# Designing a minibinder for an N-acetyltransferase domain

The target is an N-acetyltransferase domain-containing protein from Eubacteriales; the sequence used may be just one domain of it.

Target sequence: MIINIQNVLRTSQLSTEILAGIARTGDYTAQLDSNYYRERLSDSLLTAVVYCDKTVRGVCVCKLSMIPDSCEIDSICIEEGFRRKGLGKKLLAHSLRNMRSQHIKTAYVWVNDGDAEAVEFFTAFGFKPDGKRHSGGSRFKIDIY

Starting binder, 63 residues: GSNFFEDVRKARDTLREIAKDFQENREKYSEEKKEELRKEVRAIFKELGTEEDAEKYIKHYGI

This is the structural model for those sequences.
């Protein structure tokens, strides 16, 4: 299996294949933002997709935050059948390196309190809760050096 | 409970519109209008439970 990660930094890079791949991932957080990709991602995309053997199998959607020097991870999702192969960790690591190259100092993510797998995923990667909570979600952050 | 993902997304979208509006109209806006915008920004961040972040936003955009 050949793994390749591609940055998507502008809406003009959202090919039909990339959009179809994002749709296949069934991203539980990106479903709230699915129309957002097509209509509102005009000013800053720090998004990456992962290919397995030339087919998109995962996405990490990142947006510049309204908090200065910060980025928000809206979603990270791997297509069912391709999970538990380390693709999510590779994709997140790539996205954080991309943020560092853009001089982003902090990455934030909101996680559903009941989603133990997501909490474990981000915590194992080094994200820490920052004490902010809203409507059954908790915010986590990681400082980017 | 509420859908916090939707609340965060809506807040982010609203804050982007405020920043765009201010940048396009900064020379026209009175101090009273600027104070109105500051109050709106603070209320949005407060509703999310992240009120401290409002001052970073306000300072960054010069509102």
């Amino acid at each position: 299996m050949i793994i390749n990660i591609q940055n998507v930094l502008r809406t003009s890079q959202l090919s039909t294949e990339i959009l179809a791949g994002i749709a296949r991932t069934g991203d539980y957080t990106a479903q709230l933002d699915s129309n957002y990709y097509r209509e509102r991602l005009s000013d800053s995309l720090l998004t990456a997709v992962v290919y397995c053997d030339k087919t998109v199998r995962g996405v990490c959607v990142c947006k510049l935050s309204m908090i200065p020097d910060s980025c928000e991870i809206d979603s990270i999702c791997i297509e069912e059948g391709f999970r538990r192969k380390g693709l999510g960790k590779k994709l997140l690591a790539h996205s954080l390196r991309n943020m560092r190259s853009q001089h982003i100092k902090t990455a934030y993510v909101w996680v559903n309190d009941g989603d133990a797998e997501a909490v474990e995923f981000f915590t194992a990667f080094g994200f820490k809760p920052d004490g902010k909570r809203h409507s059954g979600g908790s915010r986590f952050k990681i400082d980017i050096y | 409970g509420s859908n916090f993902f939707e609340d965060v997304r809506k807040a982010r979208d609203t804050l982007r519109e405020i920043a765009k509006d201010f940048q396009e109209n900064r020379e026209k806006y009175s101090e009273e209008k600027k104070e109105e915008l500051r109050k709106e920004v603070r209320a949005i961040f407060k509703e999310l439970g992240t009120e401290e972040d409002a001052e970073k936003y306000i300072k960054h955009y010069g509102i």

The site spans strand residues, including Glu72, Asp74, Trp110 and Arg139, and loops carrying Met66 to Pro68 and Lys132 to Ser135. The binder faces it with three helices and their loops. All structures and binding effects here are computed, not measured.

Each variant is built on and compared with the working design, the best so far. Substitutions are always in the binder.

## 1. What does changing arginine 12 to lysine do?

The result is a predicted loss. In the first helix, Arg12 forms salt bridges with the target's Glu72 and Asp74, despite the like charge of Lys63 nearby. Lysine keeps the charge, but the complex cannot be modelled reliably. Arginine's longer reach and forked tip may be needed to engage both acids. Arg12 stays.

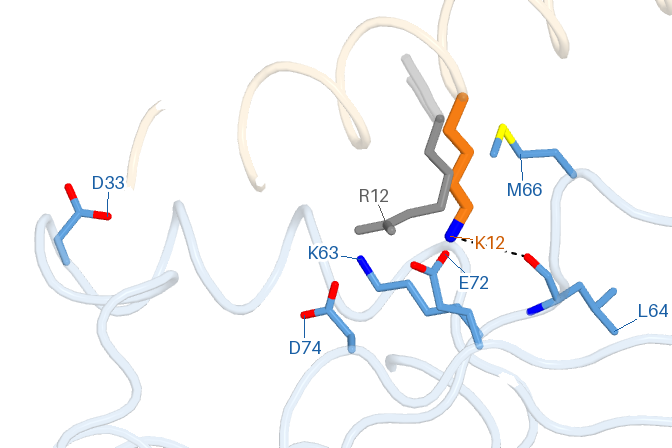
Arginine 12 to lysine near Lys63, Glu72 and Asp74, with the old side chain gray, the new one orange and target residues blue. Here and below, any dashes link polar atoms that lie close in one sampled model; the text goes by what most predictions agree on, which may be fewer bonds.

## 2. How does arginine 9 to histidine fare?

This variant is predicted to bind more tightly. Arg9, in the first helix, has no consistent partner, while histidine just reaches the target's Asp74. So light a contact explains little, though a compact hydrogen-bonding ring could suit an acidic neighbor. His9 enters the working design.

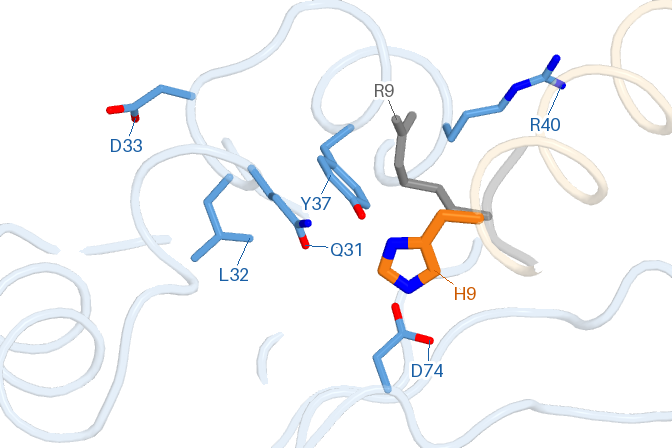
Arginine 9 to histidine, with the target's Tyr37, Arg40 and Asp74.

## 3. What follows from asparagine 3 to leucine plus leucine 48 to alanine?

The pair underperforms in silico and is dropped. Asn3, in the opening loop, grazes the target's Ser135, and Leu48, in the second helix, rests against His134. The variant's placement is uncertain. Alanine may leave a gap beside His134, but either substitution could be responsible.

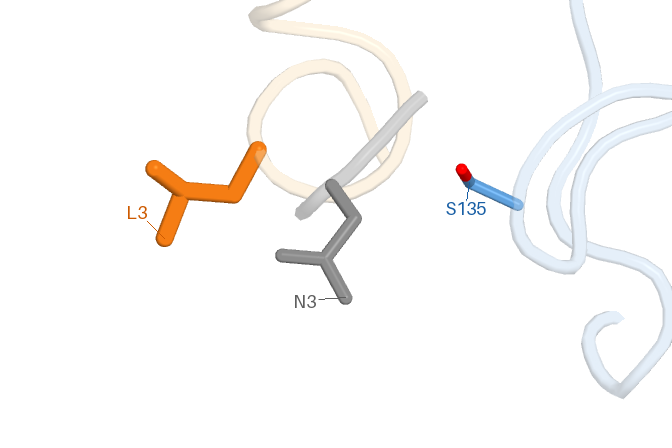
Asparagine 3 to leucine near the target's Ser135, with the variant laid onto the earlier pose.

## 4. What if glutamate 47 and lysine 56 both become phenylalanine?

Binding is predicted to be weaker. The backbone of Glu47, in the second helix, hydrogen-bonds to the target's His134, and Lys56, in the third, lies against Pro68. No dependable binding mode emerges for the variant. Greasy rings may suit these polar positions poorly, though their effects cannot be separated. Neither is kept.

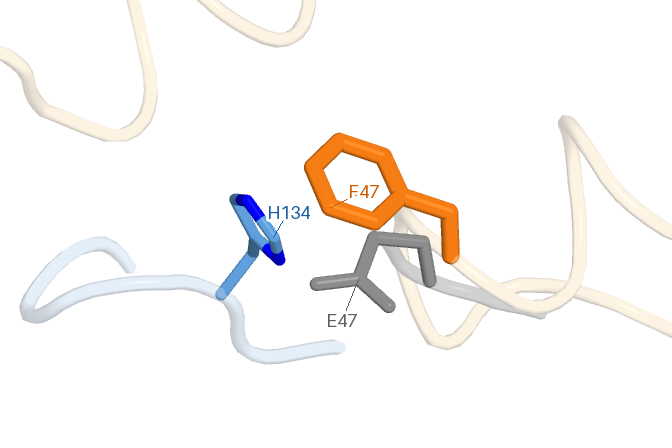
Glutamate 47 to phenylalanine beside the target's His134.

## 5. How do leucine 15 to phenylalanine and lysine 56 to tyrosine perform?

They bring a large predicted loss and are discarded. Leu15, in the first helix, meets the target's Met66, while Lys56 meets Pro68. With both rings present, the binder has no clear placement. Crowding at either spot is a plausible cause.

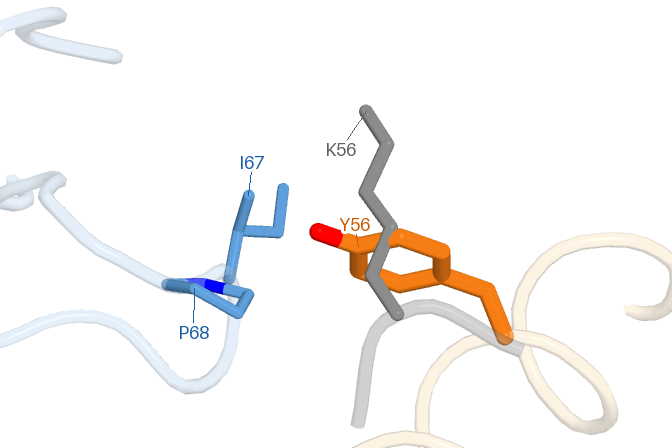
Lysine 56 to tyrosine near the target's Ile67 and Pro68.

## 6. What comes of phenylalanine 5 to arginine with aspartate 53 to tryptophan?

The combination is predicted to be very damaging. Phe5, in the opening loop, only brushes the target's Asp74 at this stage. Asp53, in the third helix, touches Ile67 and forms a salt bridge with Arg139. The new complex is poorly defined. Tryptophan cannot make that bridge, but Arg5 may share the blame, and both are left behind.

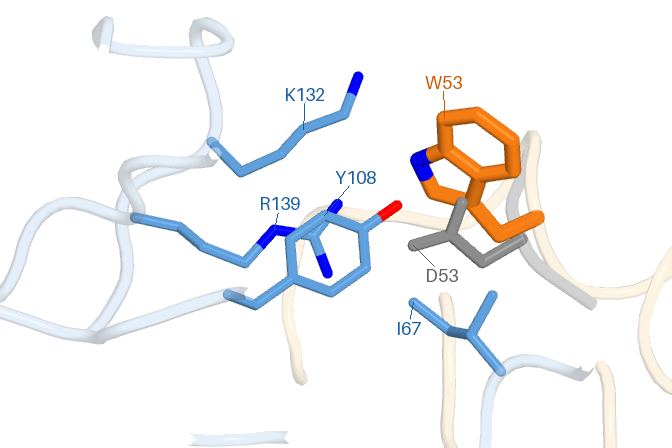
Aspartate 53 to tryptophan near the target's Ile67 and Arg139, with the variant laid onto the earlier pose.

## 7. What is the effect of aspartate 7 to asparagine?

This variant is predicted to bind much more weakly. Asp7, in the first helix, lies against the target's His134 and hydrogen-bonds to it. Asparagine is nearly the same size, yet gives no trustworthy complex, suggesting that the charged carboxylate is the better partner for this histidine. Asp7 remains.

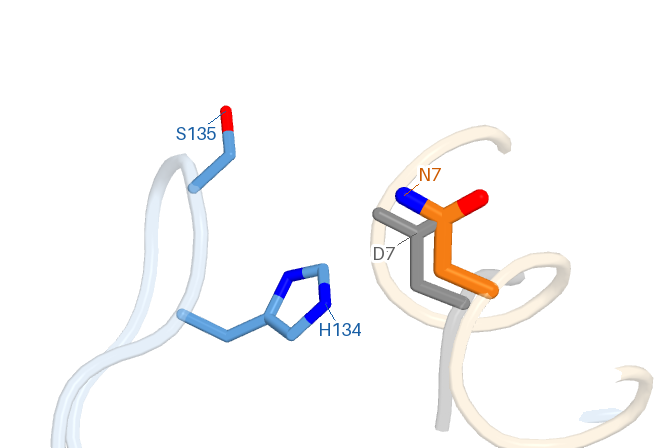
Aspartate 7 to asparagine beside the target's His134 and Ser135.

## 8. What happens with leucine 48 to isoleucine?

A large predicted gain follows. Both side chains sit against the target's His134, so the contacts do not explain the difference. Isoleucine branches closer to the backbone and may settle the end of the second helix more favorably. The working design takes on Ile48.

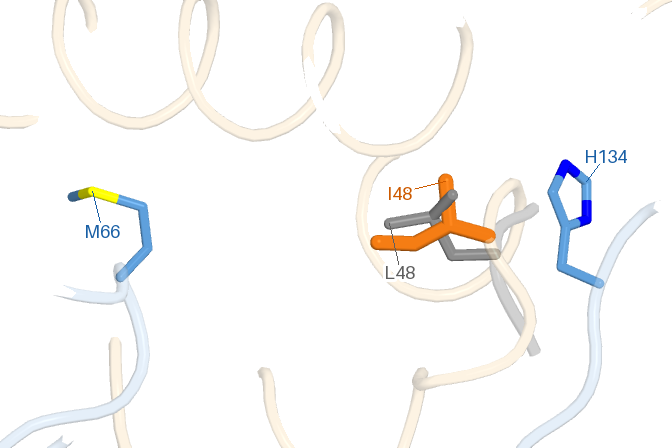
Leucine 48 to isoleucine, with the target's Met66 and His134.

## 9. How does aspartate 53 to glutamate compare?

It underperforms badly in silico. Glutamate retains both the contact with the target's Ile67 and the salt bridge to Arg139, leaving no obvious cause. Perhaps a longer side chain makes the same interactions only under strain. Asp53 is retained.

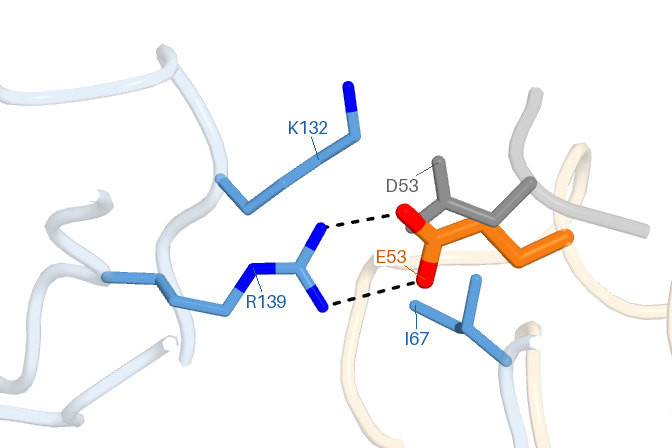
Aspartate 53 to glutamate near the target's Ile67, Lys132 and Arg139.

## 10. What does phenylalanine 45 to aspartate change?

The predicted loss is large. Phe45, in the second helix, makes no lasting contact with the target, yet the variant cannot be placed with confidence. The ring probably belongs to the binder's hydrophobic core, where a charge would disturb the fold. Aspartate is rejected.

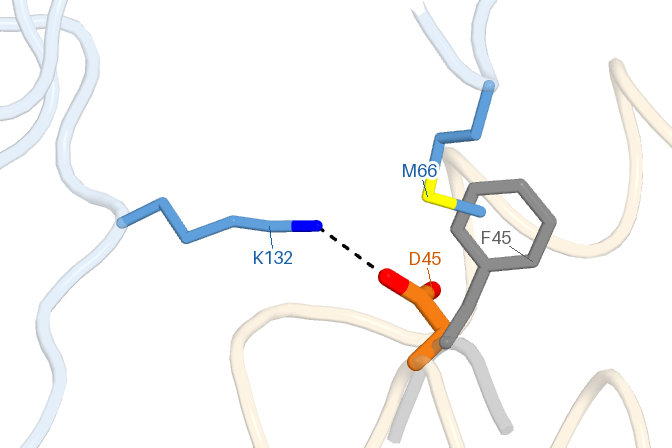
Phenylalanine 45 to aspartate, with the target's Met66 and Lys132.

## 11. Where does phenylalanine 4 to tyrosine lead?

The substitution is predicted to be tolerated, with little net change. Phe4, in the opening loop, covers the target's Trp110 to Asn112 and His134 to Gly137. Tyrosine leaves this patch and just grazes Tyr36. The binder's Phe5 moves onto Trp110 and Val111, which may compensate, while Ile48 loses touch with His134. The working design keeps Phe4.

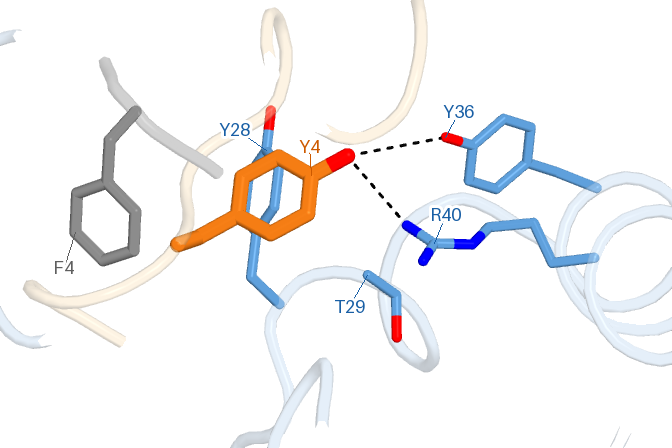
Phenylalanine 4 to tyrosine near the target's Tyr28 and Tyr36, with the old binder laid onto the new pose.

## 12. What results from tyrosine 57 to glutamate?

Predicted binding falls sharply. Tyr57, in the third helix, leans on the target's Met66, and glutamate leaves the binding mode unresolved. A charged side chain is probably a poor replacement for an aromatic face beside nonpolar methionine. Tyr57 stays.

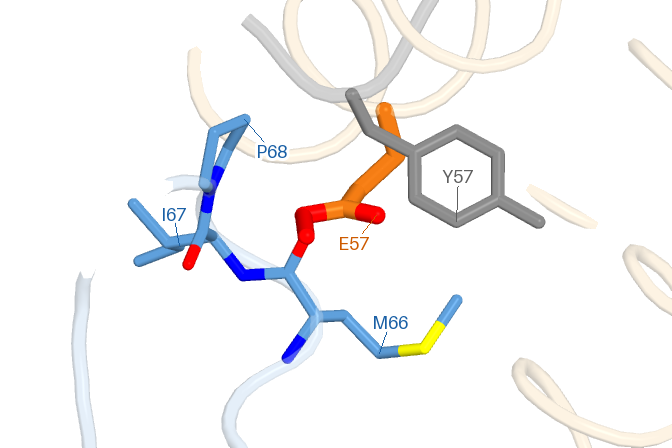
Tyrosine 57 to glutamate near the target's Met66, Ile67 and Pro68.

## 13. What about arginine 16 to phenylalanine with glutamate 47 to histidine?

Together they are predicted to be strongly damaging and are set aside. Arg16, in the first helix, hydrogen-bonds to the backbone of the target's Leu64 and lies along Met66. Glu47 makes its backbone bond to His134. The variant yields no reliable arrangement. Phenylalanine lacks arginine's hydrogen-bonding tip, but His47 could also contribute.

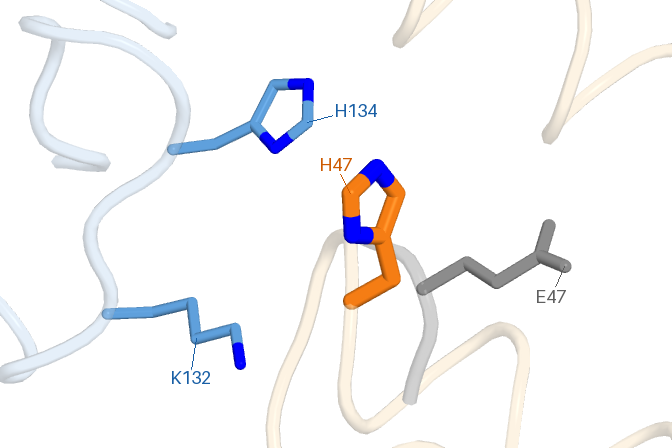
Glutamate 47 to histidine near the target's Lys132 and His134.

## 14. How do tyrosine 57 to histidine and histidine 60 to glutamate fare?

This pair is predicted to bind more weakly. His57 still touches the target's Met66 and adds a hydrogen bond to its backbone. Glu60, also in the third helix, keeps histidine's contact with Pro68. The extra bond may not repay greater polarity against two nonpolar residues. Neither substitution is carried forward.

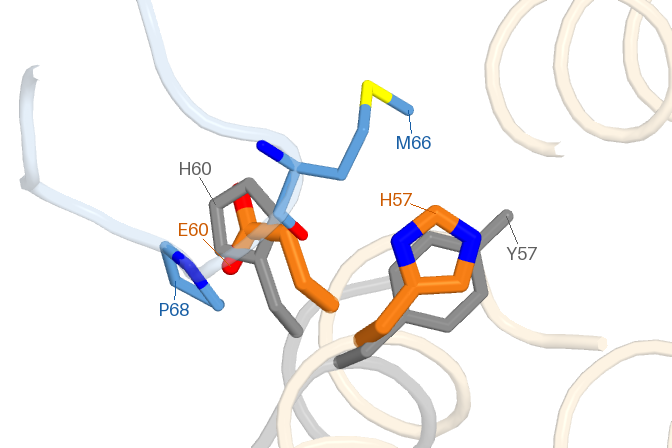
Tyrosine 57 to histidine and histidine 60 to glutamate, beside the target's Met66 and Pro68.

## 15. What do phenylalanine 4 to proline and lysine 20 to isoleucine do?

The variant outperforms the working design in silico. Pro4 gives up phenylalanine's broad contacts and makes a backbone hydrogen bond to the target's Ser135, while the binder's Phe5 takes over Trp110, Val111 and Asn112. Position 20, in the first helix, has no stable target contact before or after. Proline may stiffen the loop helpfully, but Ile20 could matter too. Both are adopted.

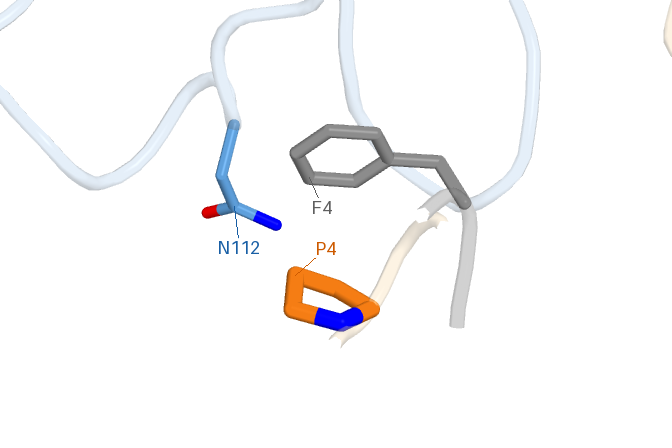
Phenylalanine 4 to proline near the target's Asn112, with the old binder laid onto the new pose.

## 16. What follows from leucine 15 to isoleucine plus threonine 50 to aspartate?

A large predicted loss rules out the pair. Leu15 contacts the target's Met66, and Thr50, in the loop between the last two helices, contacts Trp110 and Lys132. The variant's position is uncertain. Altered branching beside Met66 or a charge beside Trp110 could each be at fault.

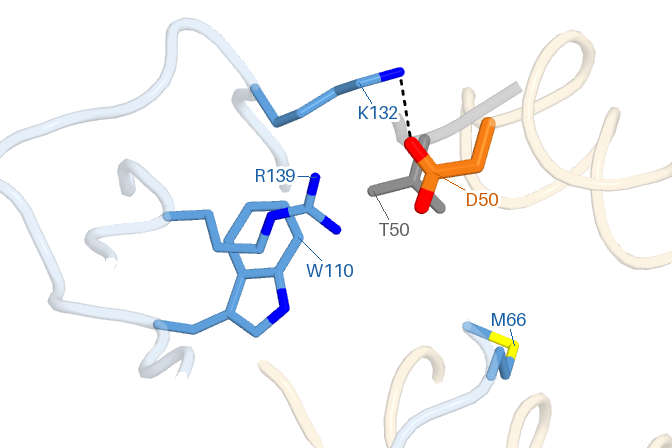
Threonine 50 to aspartate near the target's Trp110, Lys132 and Arg139.

## 17. What is the effect of glycine 1 to serine?

Predicted binding is essentially unchanged. Gly1 has no regular partner, while serine skims the target's Tyr28, and the binder's Phe5 loses contact with Ser135. This tip of the chain seems to contribute little, and Gly1 remains.

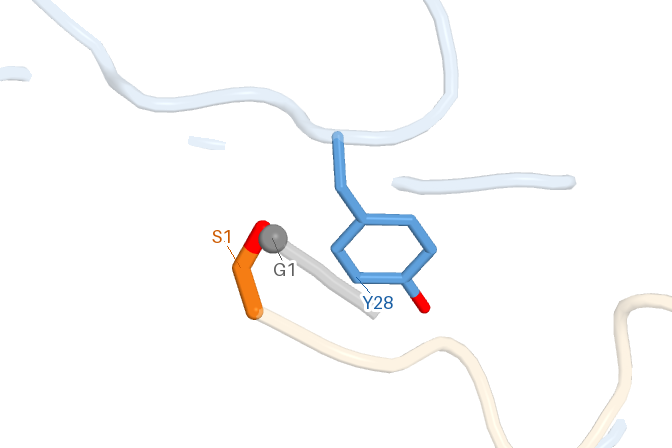
Glycine 1 to serine beside the target's Tyr28.

## 18. What if tyrosines 57 and 61 both become phenylalanine?

The pair is predicted to be tolerated, without a clear gain. Both third-helix rings still rest on the target's Met66, suggesting that their hydroxyls are dispensable. Elsewhere, the binder's Phe5 loses contact with Ser135, and Arg12 with Met66. The tyrosines stay.

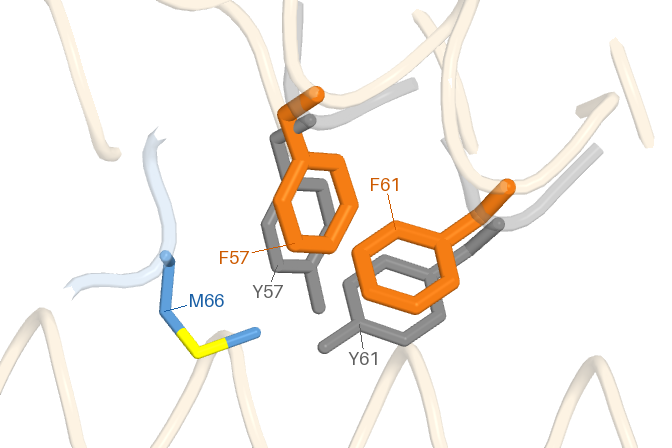
Tyrosines 57 and 61 to phenylalanine beside the target's Met66.

## The resulting design

The best design is variant 15, which carries Pro4, His9, Ile20 and Ile48. It far outperforms the start in silico, and its interface is modelled with confidence. Here the binder's His9 hydrogen-bonds to the target's Asp74, and Arg16 forms a salt bridge with Asp43.

Final sequence: GSNPFEDVHKARDTLREIAIDFQENREKYSEEKKEELRKEVRAIFKEIGTEEDAEKYIKHYGI

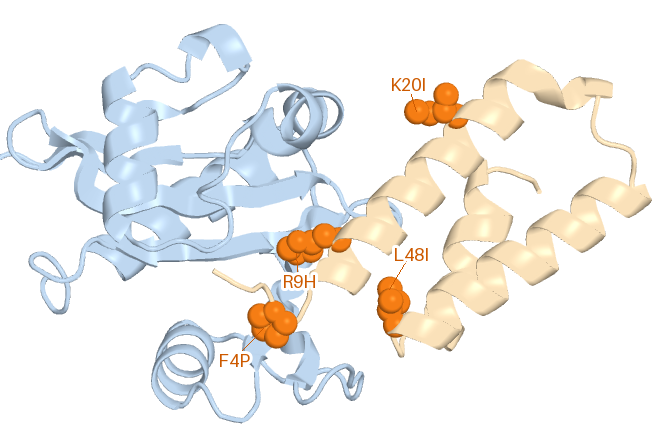
The final complex, with the target pale blue, the binder pale orange and side chains that differ from the start as orange spheres.

## What this target wants from a binder

The predictions favor specific polar partners: Arg12 for the target's Glu72 and Asp74, His9 beside Asp74, Asp7 for His134, and Asp53 for Arg139. Even close substitutes at binder positions 7, 12 and 53 are predicted to weaken binding.

They also favor nonpolar cover. The target's Met66 is surrounded by the binder's Leu15, the stem of Arg16 and rings at 57 and 61, where tyrosine and phenylalanine both serve. Trp110 is met by the binder's Phe5, Val8 and Thr50, with Phe5 taking over from Phe4 when Pro4 and Ile20 arrive together.

In the second helix, the predictions prefer isoleucine to leucine at 48 and keep phenylalanine at 45. They argue against an acid at 45 or 57 and, less certainly because those substitutions came in pairs, against new rings at 15, 16, 47 and 56.